User: The target is a polymerase nucleotidyl transferase domain-containing protein from Cyanophyceae.

Target sequence: MLNQPISTVLTQVQQKLKQLYGEQLEKLILYGSQARGTAQPDSDIDILIVLKDVFNYSQESEKISQLIADLCLEYNVLISCAFANSEQLENYDSGFFGNVRKDGLVI

Starting nanobody: QLQLVESGGGLVQAGGSLRLSCTASGSITVAGWFRQGPGKEREFVAVINRSGSSAYYVDSVKGRFTISRDNAKNTLYLQMNSLKSEDTAVYYCAAKSDSPDPTRYWGKGTRVTVSS

Advisor: All structures and outcomes here are computed predictions rather than measurements, so real binding may differ.

User: What does Asn49→Ile do to the nanobody?

Advisor: Predicted binding is reduced. Asn49 hydrogen-bonds to the side chain and backbone of target Asp42, whereas the mutant cannot be placed reliably. A branched, nonpolar residue probably fits poorly beside this acidic loop. The starting design remains the current lead.

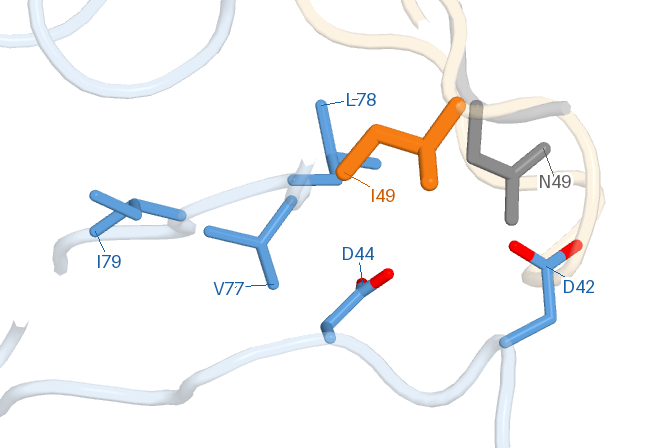
Asn49→Ile overlaid on the earlier pose, with the old side chain gray, the new one orange, and target Asp42, Asp44 and Val77 to Ile79 blue. Each close-up shows one of several predicted models, with close polar atoms joined by dashes; a bond that most other predictions lack is treated as absent in the text.

User: What about Ala94→Tyr?

Advisor: It ranks lower. Ala94 only grazes target Leu73, and tyrosine leaves the binding arrangement uncertain, perhaps because the ring lacks room.

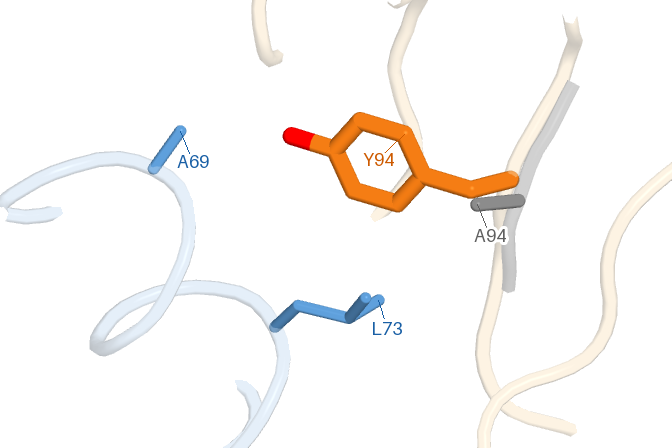
Ala94→Tyr with target Ala69 and Leu73.

User: And Ala94→Trp?

Advisor: This is also expected to hurt. Alanine's light contact with target Leu73 again gives way to an unreliable placement, suggesting that bulky aromatics do not fit here.

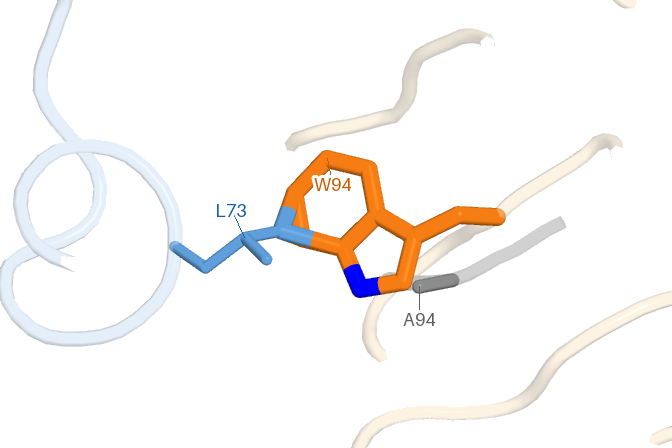
Ala94→Trp with target Leu73.

User: How does Pro100→Asp fare?

Advisor: Predicted binding is improved, and this mutant becomes the current lead. Pro100 brushes target Leu2, while aspartate makes no lasting contact, so the contacts do not explain the gain.

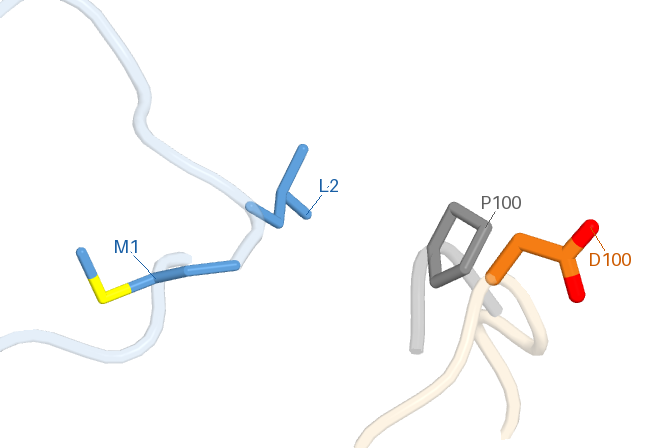
Pro100→Asp with target Met1 and Leu2.

User: With Asp100 kept, what does Ser51→Thr do?

Advisor: Predicted binding is essentially unchanged, so serine stays. Its hydrogen bond to target Asp42 fades to a faint contact with threonine, and binder Asn49 also loses its bond and packing there. Those interactions appear dispensable.

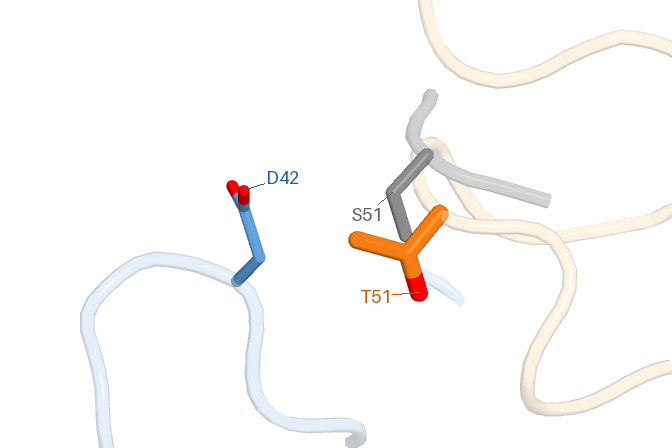
Ser51→Thr with target Asp42.

User: What happens with Asn49→Arg?

Advisor: The mutant is predicted to bind far more weakly. In the current lead, Asn49 hydrogen-bonds to target Asp42 and rests against it and Leu78. Arginine yields no dependable arrangement despite its complementary charge, so size and shape may matter more here.

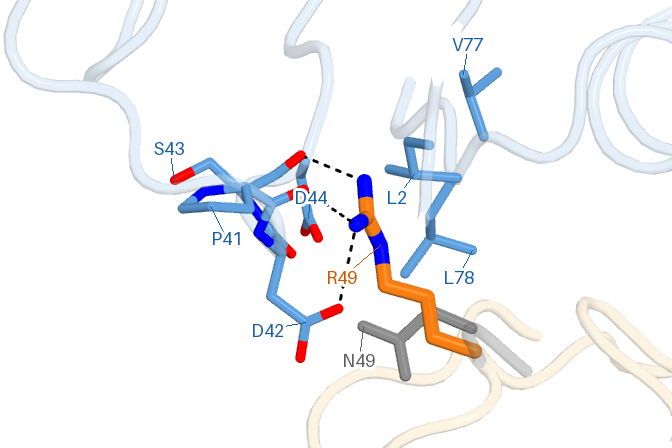
Asn49→Arg with target residues including Pro41, Asp42, Asp44 and Leu78.

User: And Ser51→Asn?

Advisor: It ranks about level and is not kept. As with threonine, binder positions 49 and 51 both lose their hydrogen bonds to target Asp42. That suggests the changes at position 49 hurt through poor fit more than through a missing bond.

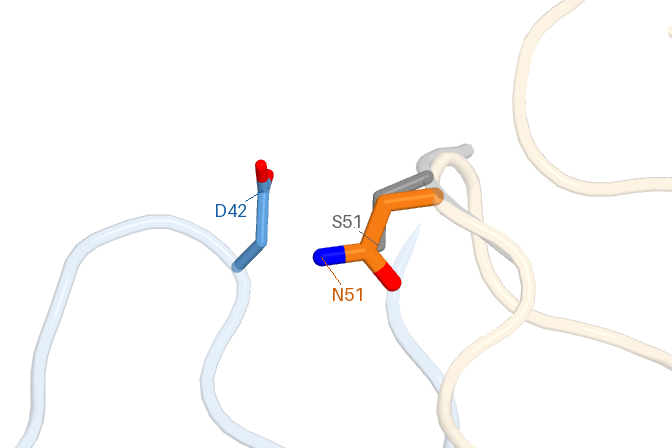
Ser51→Asn with target Asp42.

User: What does Arg104→Asn do?

Advisor: It is inferior by the score. Arg104 forms a salt bridge with target Asp70, hydrogen-bonds to its backbone, and lies against it and Leu73. The shorter, neutral asparagine merely skims that leucine. Binder Lys96 also loses its bond to target Glu74, although binder Val30 gains a backbone bond to target Asn76. Charge and reach probably both count.

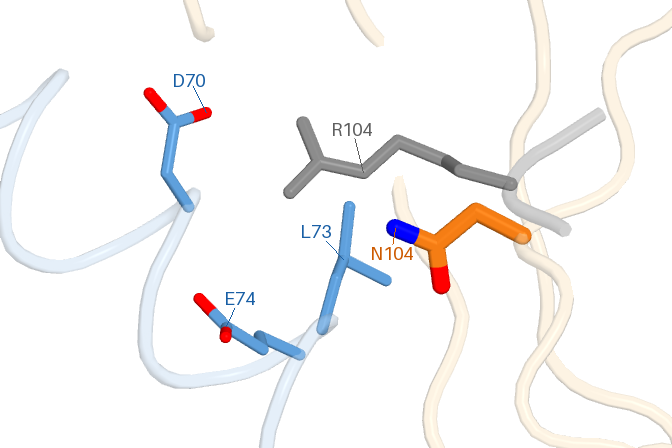
Arg104→Asn with target Asp70, Leu73 and Glu74.

User: How about Ala31→Phe?

Advisor: Predicted binding is reduced. Alanine lightly touches target Leu73, while phenylalanine finds no stable partner. The nanobody shifts and its Tyr56 leaves target Leu78, so the added bulk may disturb how it sits.

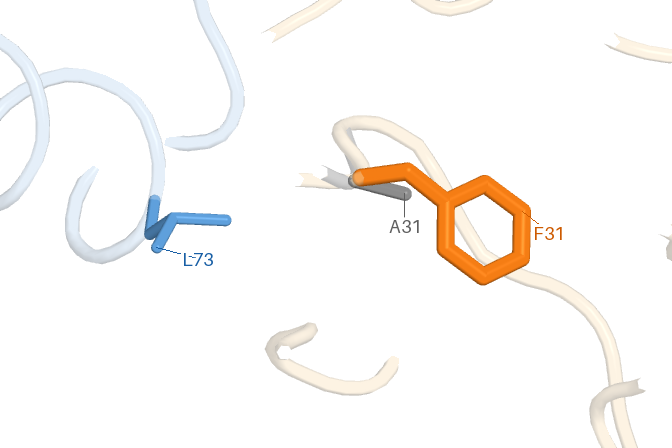
Ala31→Phe with target Leu73.

User: What comes of Lys96→Arg?

Advisor: It is predicted to bind more tightly and becomes the current lead. Lysine hydrogen-bonds to the backbone of target Glu74. Arginine bonds to the backbones of both target Leu73 and Glu74 and leans on the leucine, while binder Val30 gains a backbone bond to target Asn76. Arginine's broad guanidinium group plausibly suits neighboring carbonyls better than a single amine.

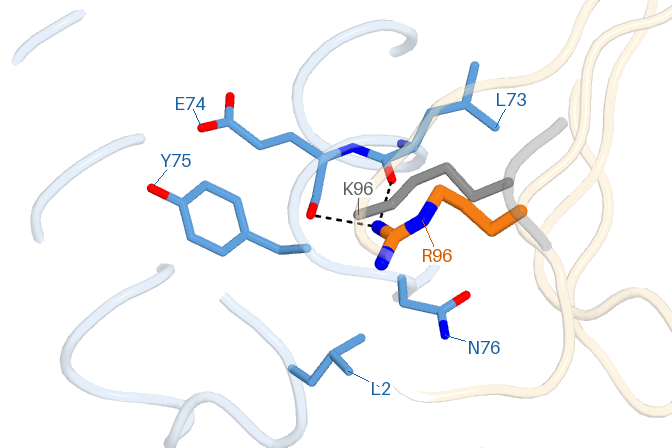
Lys96→Arg with target Leu2 and Leu73 to Asn76.

User: On that background, what about Val47→Thr?

Advisor: It ranks far lower. Valine sits against target Cys72, but threonine only grazes target Ala69 and Leu78, and binder Tyr56 loses contact with target Ile68. Since valine and threonine are similar in shape, the likely cost is a hydroxyl in a nonpolar patch.

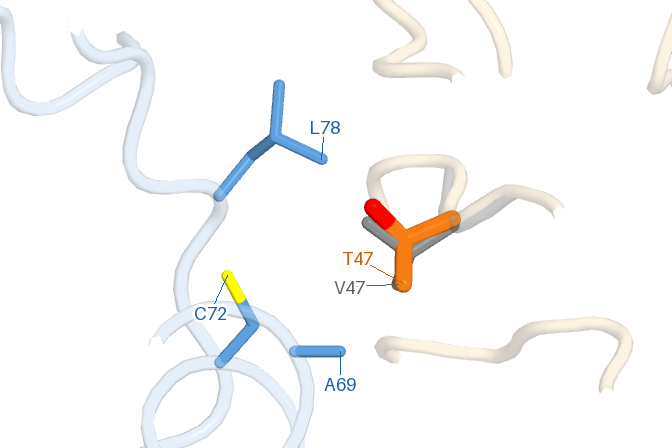
Val47→Thr with target Ala69, Cys72 and Leu78.

User: And Pro102→Leu?

Advisor: This change is expected to hurt. Neither residue consistently touches the target, so the contacts offer no explanation. Proline may help shape the binder's loop.

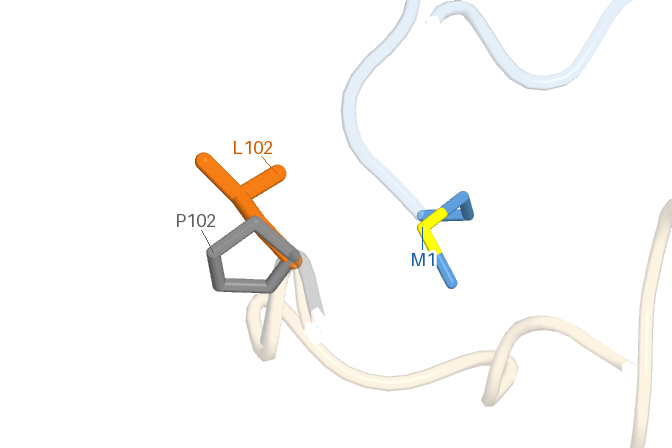
Pro102→Leu with target Met1.

User: How does Arg96→Gln compare?

Advisor: Predicted binding is greatly reduced. Arginine's bonds to the backbones of target Leu73 and Glu74 give way to glancing contacts with them and Asn76. Binder Thr29 and Phe34 gain packing against target Asn76 and Gln66, respectively, without making up the loss. Glutamine probably lacks the reach and charge this site favors.

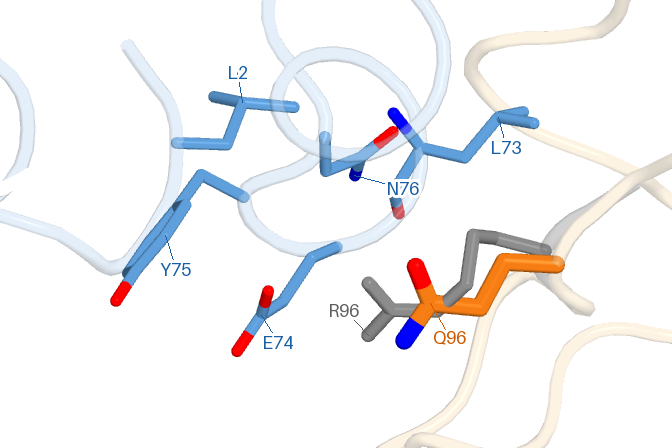
Arg96→Gln with target Leu2 and Leu73 to Asn76.

User: What about Val30→Met?

Advisor: Predicted binding is about the same, so valine stays. Methionine preserves the backbone bond to target Asn76 and the packing against target Cys72, Asn76 and Val77, while trading Leu73 for Leu78. The patch seems to accept either hydrophobic shape.

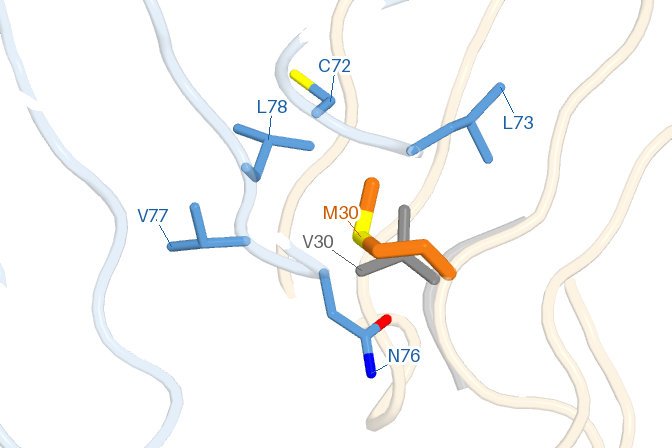
Val30→Met with target Cys72, Leu73 and Asn76 to Leu78.

User: What does Tyr56→Phe do?

Advisor: It is superior by the score and becomes the current lead. Tyrosine rests on target Ile68, whereas phenylalanine meets target Asp44, Leu78, Ile79 and Ser80. Binder Val30 and Val47 also gain contact with target Leu78, with Val47 leaving target Cys72. Removing the hydroxyl may let the ring settle more easily against this partly nonpolar surface.

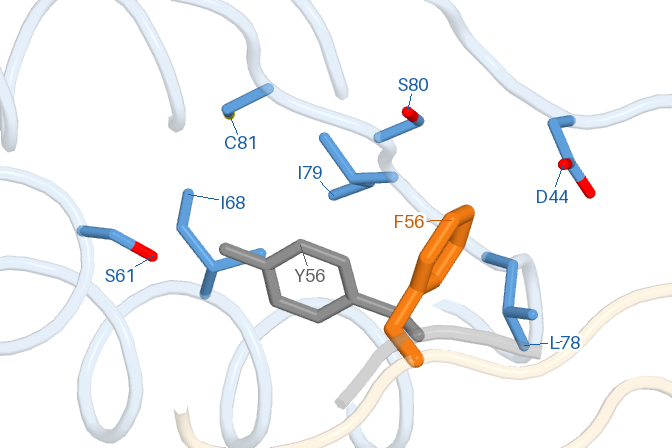
Tyr56→Phe with target residues including Asp44, Ile68 and Leu78 to Ser80.

User: With Phe56 in place, how does Thr29→Gly fare?

Advisor: It ranks higher and takes over as the current lead. Threonine's hydrogen bond to target Asn76 dwindles to a slight touch. Elsewhere, binder Arg50 gains a bond to the backbone of target Pro41, and binder Val30 and Phe56 meet target Cys72 and Ser65, respectively. Binder Val30, Asn49 and Phe56 all lose packing against target Leu78. Glycine's flexibility may permit this rearrangement.

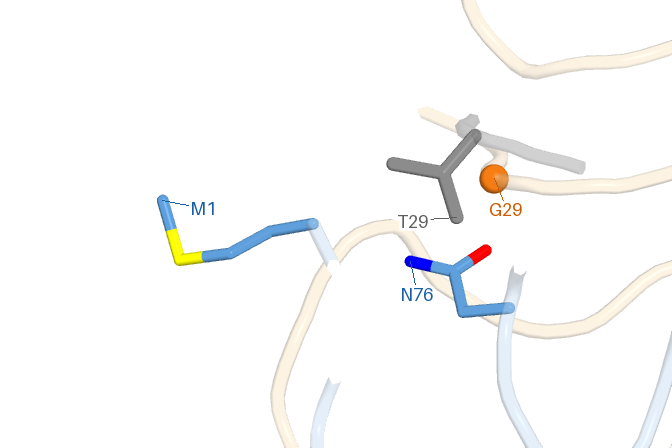
Thr29→Gly with target Met1 and Asn76.

User: And Arg104→Phe?

Advisor: The mutant is predicted to bind more weakly. The ring lies against target Leu73 and Glu74 but cannot replace arginine's salt bridge to target Asp70, a likely cost shared with asparagine. Binder Phe34 gains contact with target Ala69, and binder Asn49 bonds to target Asp42. However, binder Arg50 lets go of target Met1 and Pro41, and binder Phe56 leaves target Ser65.

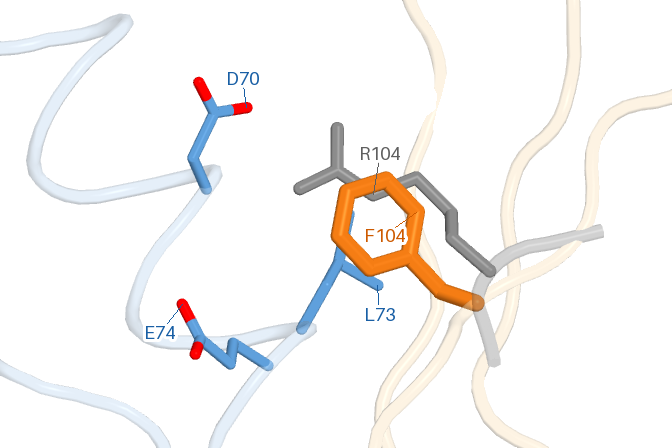
Arg104→Phe with target Asp70, Leu73 and Glu74.

User: Which design ranks highest overall?

Advisor: The one carrying Thr29→Gly + Tyr56→Phe + Lys96→Arg + Pro100→Asp. It ranks far above the start, and its interface is predicted with confidence.

Its sequence: QLQLVESGGGLVQAGGSLRLSCTASGSIGVAGWFRQGPGKEREFVAVINRSGSSAFYVDSVKGRFTISRDNAKNTLYLQMNSLKSEDTAVYYCAARSDSDDPTRYWGKGTRVTVSS

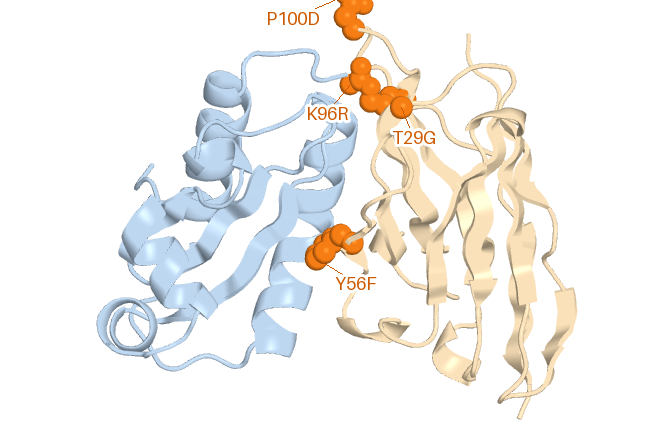
The final complex, with the target pale blue, the binder pale orange and the side chains that differ from the start as orange spheres.

User: What does this target want from a binder?

Advisor: The predictions favor two binder arginines along the target helix containing Leu73. Arg96 bonds to the backbone of target Leu73 and Glu74, and Arg104 pairs with target Asp70.

They also favor hydrophobic side chains on the binder: valine or methionine at 30 against target Cys72 and Val77, valine at 47 beside target Leu78, and phenylalanine over tyrosine at 56. Binder Phe34 and Phe44 cover more of the helix, while binder Arg50, Ser54 and Asp59 add hydrogen bonds, though none of these is varied. Binder Gly29 and Asp100 are preferred despite little direct contact, and position 51 tolerates other small polar residues.

The changes to avoid, by these predictions, are large aromatics at binder positions 31 and 94, isoleucine or arginine at 49, threonine at 47, leucine at 102, and neutral replacements for Arg96 or Arg104.